A binder to this site on the SEC-C domain-containing protein from Planctomycetota bacterium faced a mixed chemical problem. Exposed nonpolar side chains, which favor burial, lay beside charged and polar groups, which are costly to cover without a hydrogen-bonding partner.

Target sequence: MTSKQVALGVAEFCDSSFARGAGVPDAELRRIAEHVVELCYERLGKEPRFLDAEDVRALVVQLLPGRFARRDPLAARVREVLDAFVEHVAASRVMMNAFEVRQALPAACEEFESIVRIGANVPEAPARSDPFVHGASKLGRNDPCSCGSGKKFKKCHGKDD

Starting minibinder, 80 residues: DEEMAREARASYLEWVENANPTKEELRMRARSSMRFFKKNIKSKKVLRDLLRWLRANTRAALRALGGDDDDDDAELDALA

Modelled complex:
């Protein structure tokens, strides 16, 4: 709904020196930034400069895992992207709670990485905004992939091997 | 705790000076900081001193923006 605000926020960050300094390939960085900025506007109802420590925990630990496939290797990049994003917001917008946000990020990101690494998350992003999906969304089935690859479930041998 | 309190005070003063916050932004920051301090400061003495400091400095900043609004004082006292 607020896709214009999200697109602008993502573009401003991706063009920033902080994004370039994050050490994350551009496509991966943009994908993570899109999730983060979307969640700020759509779920938290806040511009990123108004985030506080409670918002950071909700965003990173409660909401963000649903945007990743179980055991998604992209999750290992989130800490670096979020560190860069917070510094970008702090530098460009004079972030209200930069100290508190910086203090909350390390533990929140570690918890996020653990959740996705062990596959405890319930992916939800593909079914958003679709009212026709009555509990039939099986994207978050808890069954581990039998191949043991740790790859996204959609890429696993879900058929006869 | 004492180092975190020192850093928190410095961060607050720096923000007030550089961001030129509105009254609403000052209230938002005070509420957020109080919740953060209560969760993360374990020493009761350090916490009490820090909350008192936060209220006094936020009150001073609010007065600088628009006088002596008694509603602002009551709101800040309720944050404790």
């Amino acid at each position: 709904m607020t896709s214009k605000q999200v697109a602008l926020g993502v573009a401003e960050f991706c063009d920033s020196s902080f994004a370039r300094g994050a050490g994350v390939p551009d496509a991966e960085l943009r994908r993570i930034a899109e999730h983060v900025v979307e969640l700020c506007y759509e779920r938290l109802g806040k511009e990123p400069r108004f985030l506080d420590a409670e918002d950071v925990r909700a965003l990173v630990v409660q909401l963000l895992p649903g945007r990743f496939a179980r055991r998604d290797p992209l999750a290992a990049r989130v800490r670096e992207v979020l560190d860069a994003f917070v510094e970008h917001v702090a530098a460009s917008r004079v972030m209200m709670n930069a100290f508190e946000v910086r203090q909350a990020l390390p533990a929140a990101c570690e918890e996020f990485e653990s959740i996705v690494r062990i596959g405890a998350n319930v992916p939800e992003a593909p079914a958003r905004s679709d009212p026709f999906v009555h509990g039939a969304s099986k994207l978050g089935r808890n069954d581990p992939c039998s191949c043991g690859s740790g790859k996204k479930f959609k890429k696993c041998h879900g058929k006869d091997d | 705790d004492e180092e975190m309190a020192r850093e928190a005070r410095a961060s607050y003063l720096e923000w007030v000076e550089n961001a030129n916050p509105t009254k609403e932004e000052l209230r938002m920051r005070a509420r957020s900081s109080m919740r953060f301090f209560k969760k993360n400061i374990k020493s009761k003495k350090v916490l009490r001193d820090l909350l008192r400091w936060l209220r006094a400095n936020t009150r001073a900043a609010l007065r600088a923006l628009g006088g002596d609004d008694d509603d602002d004082d009551a709101e800040l006292d309720a944050l404790a």

Nothing here was measured; all structures and binding effects were computational predictions. Each step mutated the working design, meaning the best binder so far, and only improvements were carried forward.

## Step 1: M4F+W15F

In the binder's first helix, M4 lay against target F99, and W15 against target M96. Carrying M4F+W15F, the binder was predicted to bind far worse than the starting design. No reliable bound arrangement emerged, and neither mutation could be blamed alone.

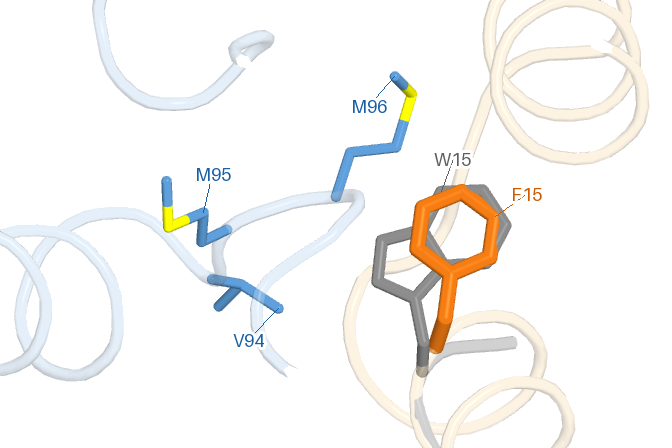
W15F overlaid on the earlier pose near target V94, M95 and M96, with the old side chain gray, the new one orange and target residues blue. Throughout, dashed lines are the polar contacts of just the one model drawn; the text follows the consensus of the predictions, so the two can differ.

## Step 2: A8Y+S33H

Binder A8, in the first helix, touched target F99, while S33, in the second, hydrogen-bonded to target E100. Predicted affinity after A8Y+S33H stood far below that of the working design. The binder could not be placed with confidence, perhaps because one or both rings needed more room than the small residues had occupied.

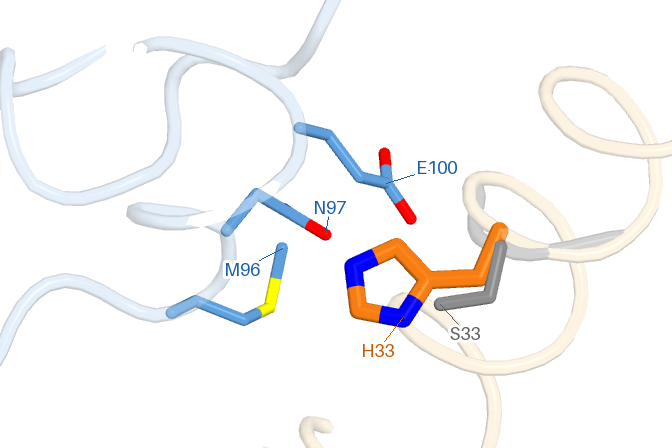
S33H overlaid on the earlier pose near target M96, N97 and E100.

## Step 3: M4W+N18F

Binder M4 rested on target F99; N18, later in the first helix, had no lasting contact. By prediction, M4W+N18F made a tighter binder, which became the working design. W4 kept the F99 contact and hydrogen-bonded to target Q103, while F18 packed against target R93. Tryptophan offers both a broad ring and a hydrogen-bond donor, plausibly suiting this mixed patch, although either mutation could have supplied the gain.

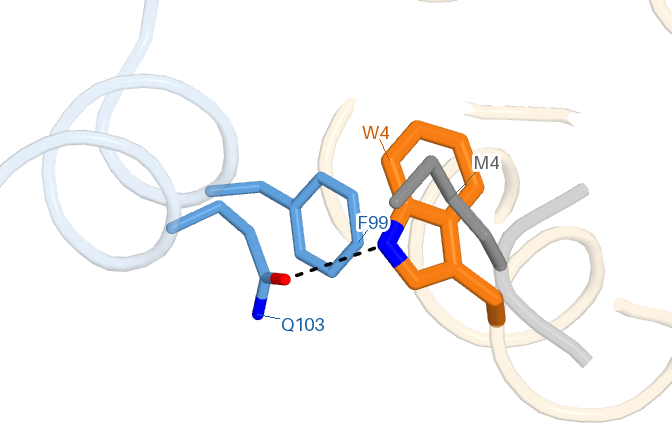
M4W beside target F99 and Q103.

## Step 4: R29Y+S33E

In the binder's second helix, R29 lay along target M96 and hydrogen-bonded to its backbone and to target N97. The backbone of binder S33 bonded to target E100. Adding R29Y+S33E was predicted to make binding much weaker. No dependable complex was obtained. Tyrosine may have failed to replace arginine's hydrogen bonds, or the new glutamate may have repelled E100.

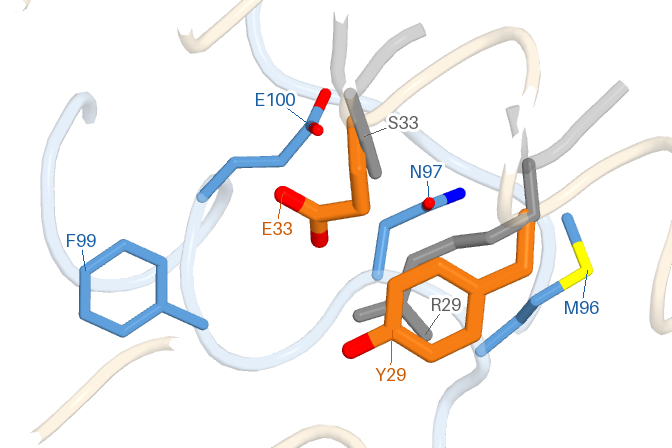
R29Y+S33E near target M96, N97, F99 and E100.

## Step 5: S32H+F37H

Here S32H+F37H was examined in the second helix, where S32 touched and hydrogen-bonded to target D52 and F37 had no steady partner. Modelled binding was enhanced, and both mutations were kept.

H32 nestled among target D52, A53, N97 and E100, hydrogen-bonding to the A53 backbone, and H37 reached target F99. Binder R29 gained a salt bridge to target E100, and W4 packed against target Q103, while binder R35 lost its bridge to D52 and F36 left F99. A compact polar ring probably suited the polar surroundings of position 32, though this step did not separate the two histidines.

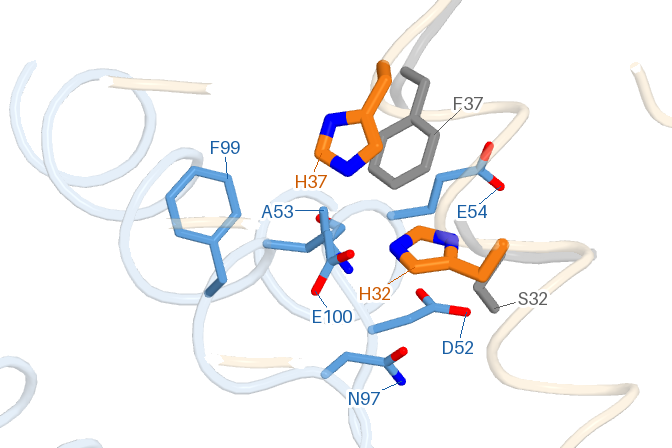
S32H+F37H among target D52, A53, N97, F99 and E100.

## Step 6: H32Q

Glutamine replaced binder H32, the ring lodged among target D52, A53, N97 and E100. H32Q left a weaker predicted binder. Q32 touched D52 and hydrogen-bonded to it and N97, but lost A53 and E100. Hydrogen bonding alone apparently could not substitute for histidine's fit.

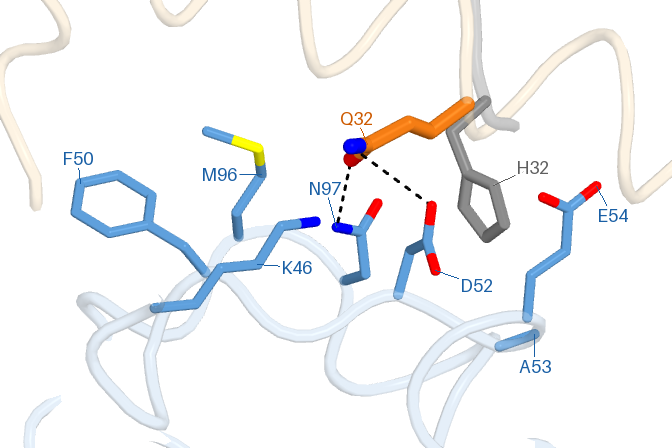
H32Q near target D52, A53 and N97.

## Step 7: E7F+E14R

In the binder's first helix, E7 leaned on target F99 and E14 on target R93. Carrying E7F+E14R, the binder was computed to bind far worse than the working design. Its position on the target became uncertain. Repulsion between the new arginine and R93 was one possible cause, but E7F could also have contributed.

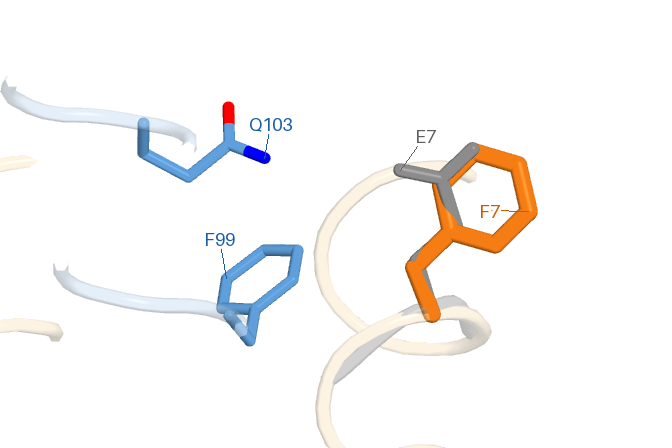
E7F overlaid on the earlier pose near target F99 and Q103.

## Step 8: Y12F

Binder Y12, in the first helix, made no persistent target contact. Computed affinity after Y12F stood above that of the working design, so the mutation was retained. F12 also stayed clear of the target, and binder R29 lost its salt bridge to target E100. The contacts did not explain the gain; removing the hydroxyl may have improved the binder's internal packing.

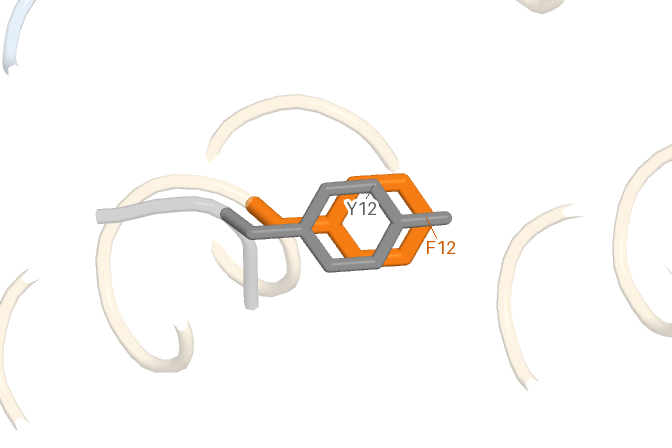
Y12F, with no target residue close enough to draw.

## Step 9: W15Y

Binder W15 covered V94 and M96 in a target loop. W15Y made the modelled binder neither tighter nor looser, and W15 stayed. Y15 contacted target M95 and M96, while binder E14 lost target R93 and binder E25 lost M96. Tyrosine's ring seemingly covered enough of this nonpolar stretch to compensate.

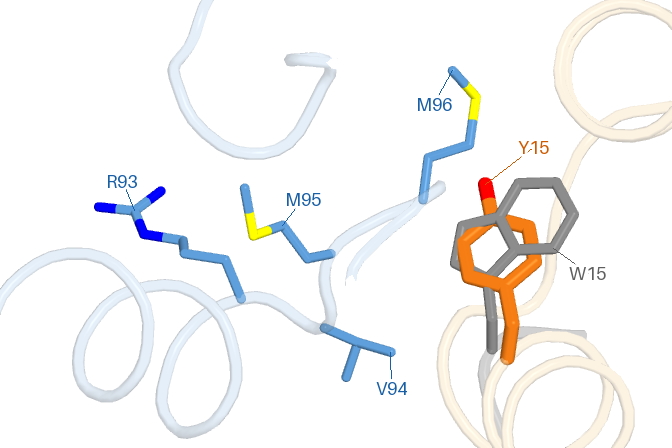
W15Y beside target R93, V94, M95 and M96.

## Step 10: A19P

Binder A19 touched target V94 from the end of the first helix. Adding A19P was predicted to weaken binding greatly. P19 still touched V94, but binder E14 and F18 both lost target R93, and binder E25 traded target M96 for a salt bridge with target R49. Proline lacks a backbone hydrogen-bond donor and may have distorted the helix end.

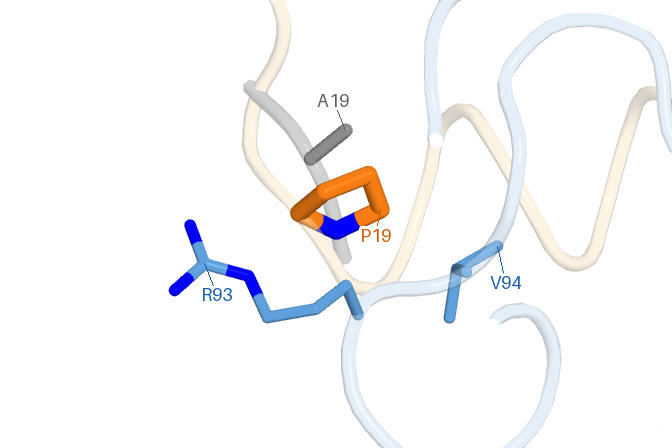
A19P beside target R93 and V94.

## Step 11: W15L

Here W15L was examined, replacing the binder's ring over target V94 and M96. Predicted binding was diminished. L15 held only M96; binder E14 and F18 lost target R93, and binder M28 lost M96, although R29 regained its bridge to target E100. Leucine was probably too small to support this part of the interface.

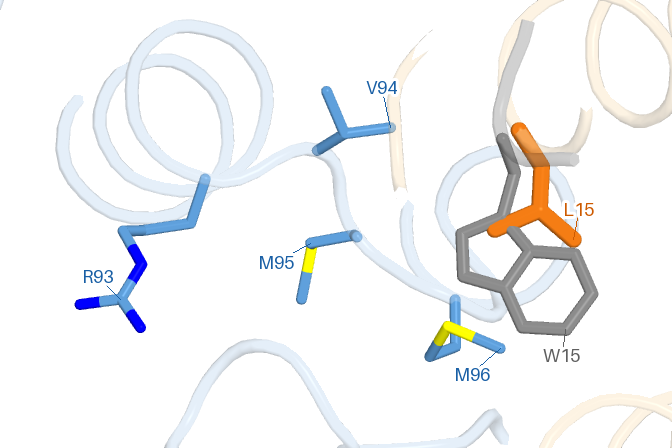
W15L beside target R93, V94, M95 and M96.

## Step 12: E14P

Binder E14 met target R93 from within the first helix. E14P left the binder weaker in the predictions. P14 only grazed R93. Losing a negative charge near arginine, straining the helix, or both could have accounted for the decline.

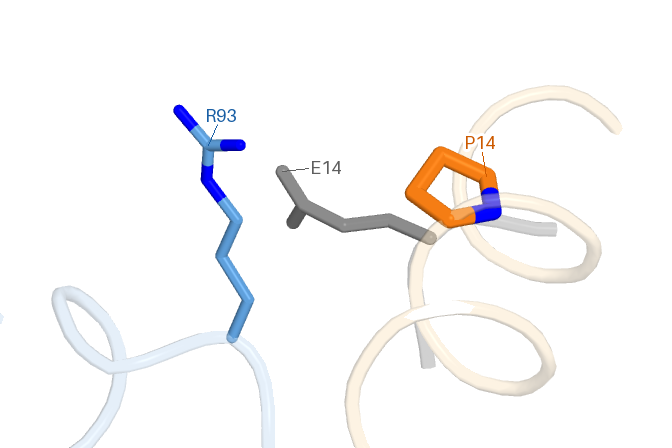
E14P next to target R93.

## Step 13: N20G+M34F

Neither binder N20, in a loop, nor M34, in the second helix, consistently touched the target. Carrying N20G+M34F, the binder was predicted to bind like the working design, and the pair was not adopted. The new residues also lacked steady contacts, consistent with positions outside the interface.

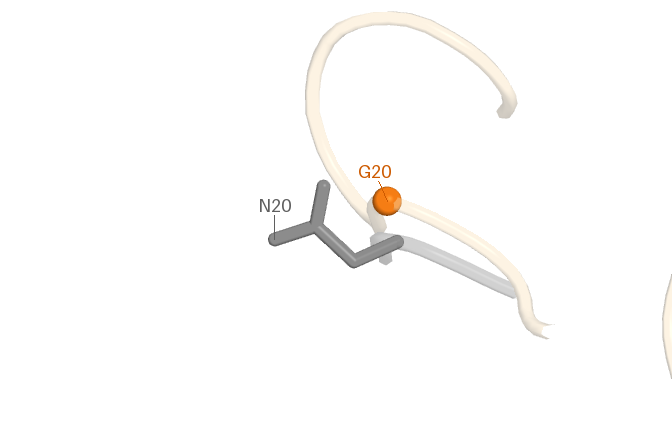
N20G, with no target residue near enough to show.

## Step 14: F36V

Binder F36, in the second helix, spanned target A53, E100 and Q103. Modelled affinity after F36V stood far below that of the working design. No trustworthy binding geometry remained. Valine was probably too short to span those residues, and its branched shape is also less favorable in helices.

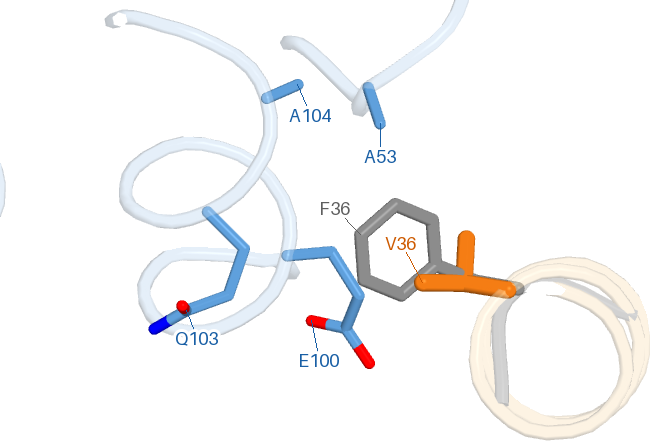
F36V overlaid on the earlier pose near target A53, E100, Q103 and A104.

## Step 15: W4M

Binder W4, lying across target F99 and Q103, was returned to methionine. By prediction, W4M made a much looser binder. M4 touched only F99. This reversal isolated position 4 and suggested that tryptophan's reach across both residues mattered.

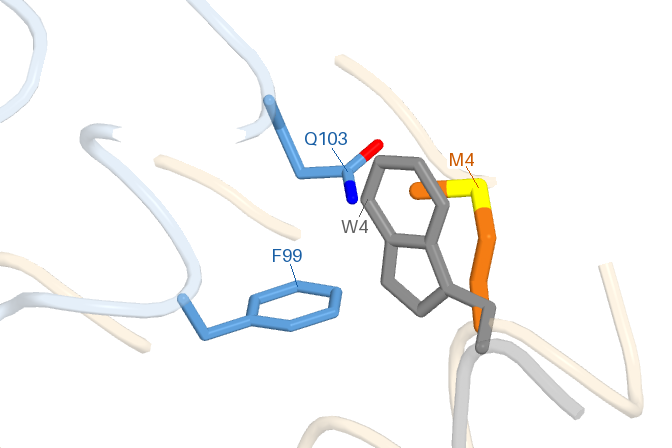
W4M beside target F99 and Q103.

## Step 16: R29F+H32F

Binder R29 and H32 hydrogen-bonded to the target backbone at M96 and A53, respectively. Adding R29F+H32F was computed to make binding far weaker. The complex could not be modelled reliably. Phenylalanine's side chain can form neither bond, a plausible cause that could not be assigned to either position alone.

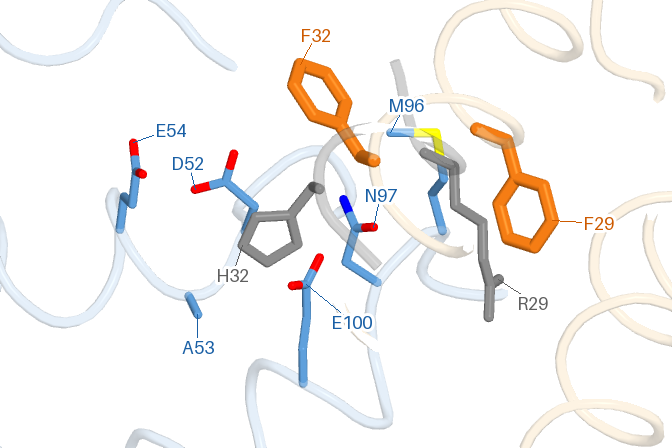
R29F+H32F near target D52, A53, M96, N97 and E100.

## Step 17: E25Y+H32R

Here E25Y+H32R was examined in the second helix, where E25 touched target F50 and M96 and H32 sat among target D52, A53, N97 and E100. Predicted binding was sharply diminished. Y25 kept only F50. R32 formed salt bridges with target D52 and D55, but lost histidine's other partners and approached the positive target K46. Binder H37 gained packing and a hydrogen bond with E100. Lost fit or charge repulsion may have outweighed these additions, with each mutation's share unresolved.

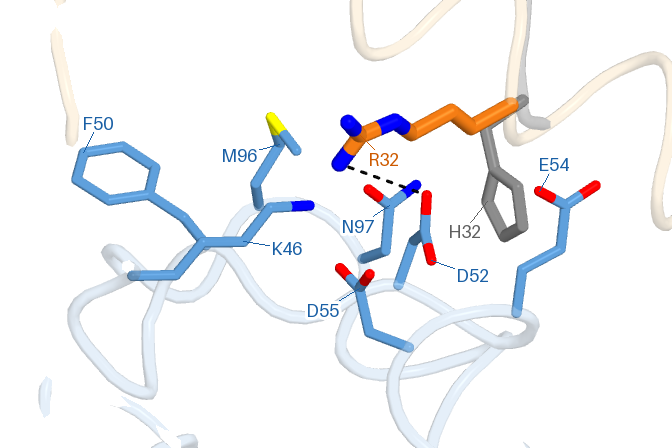
H32R near target K46, D52 and D55.

## What the predictions favored

The best design came from step 8. It carried M4W+Y12F+N18F+S32H+F37H and was predicted to bind far better than the start, with a confidently modelled interface.

Final sequence: DEEWAREARASFLEWVEFANPTKEELRMRARHSMRFHKKNIKSKKVLRDLLRWLRANTRAALRALGGDDDDDDAELDALA

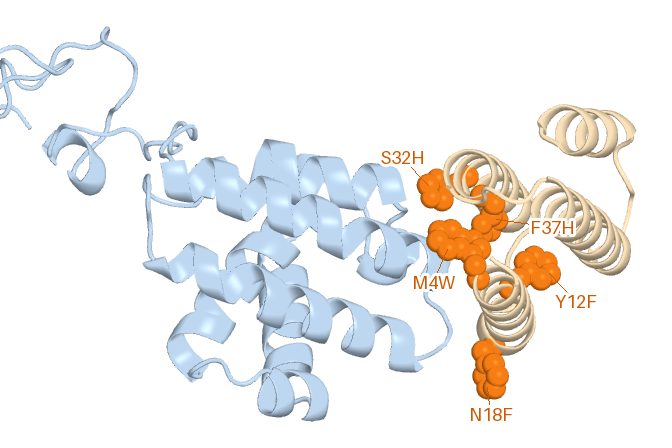
The final complex, with the target pale blue, the binder pale orange and side chains that differ from the start as orange spheres.

On the binder's first helix, the predictions favored broad aromatic side chains: tryptophan at position 4 across target F99 and Q103, and tryptophan or tyrosine at 15 over target M96. Binder E7 and A8 also met F99, E14 and F18 met target R93, and A19 met target V94, although F18's benefit was never isolated. Away from the interface, phenylalanine was preferred to tyrosine at 12.

On the second helix, they favored histidine at 32, combining close packing with a bond to the target backbone, and a large ring at 36. Binder E25, M28 and R29 surrounded target M96, with R29 bonding to its backbone; the small S33 bonded to target E100; and H37 touched target F99. None of these five was tested alone.

The predictions argued against proline at 14 or 19 and against smaller nonaromatic residues at 4, 15 or 36. Paired mutations suggested, less firmly, avoiding bulk at 8 and 33, the loss of hydrogen-bonding groups at 29 and 32, and like charges facing target K46, R93 or E100.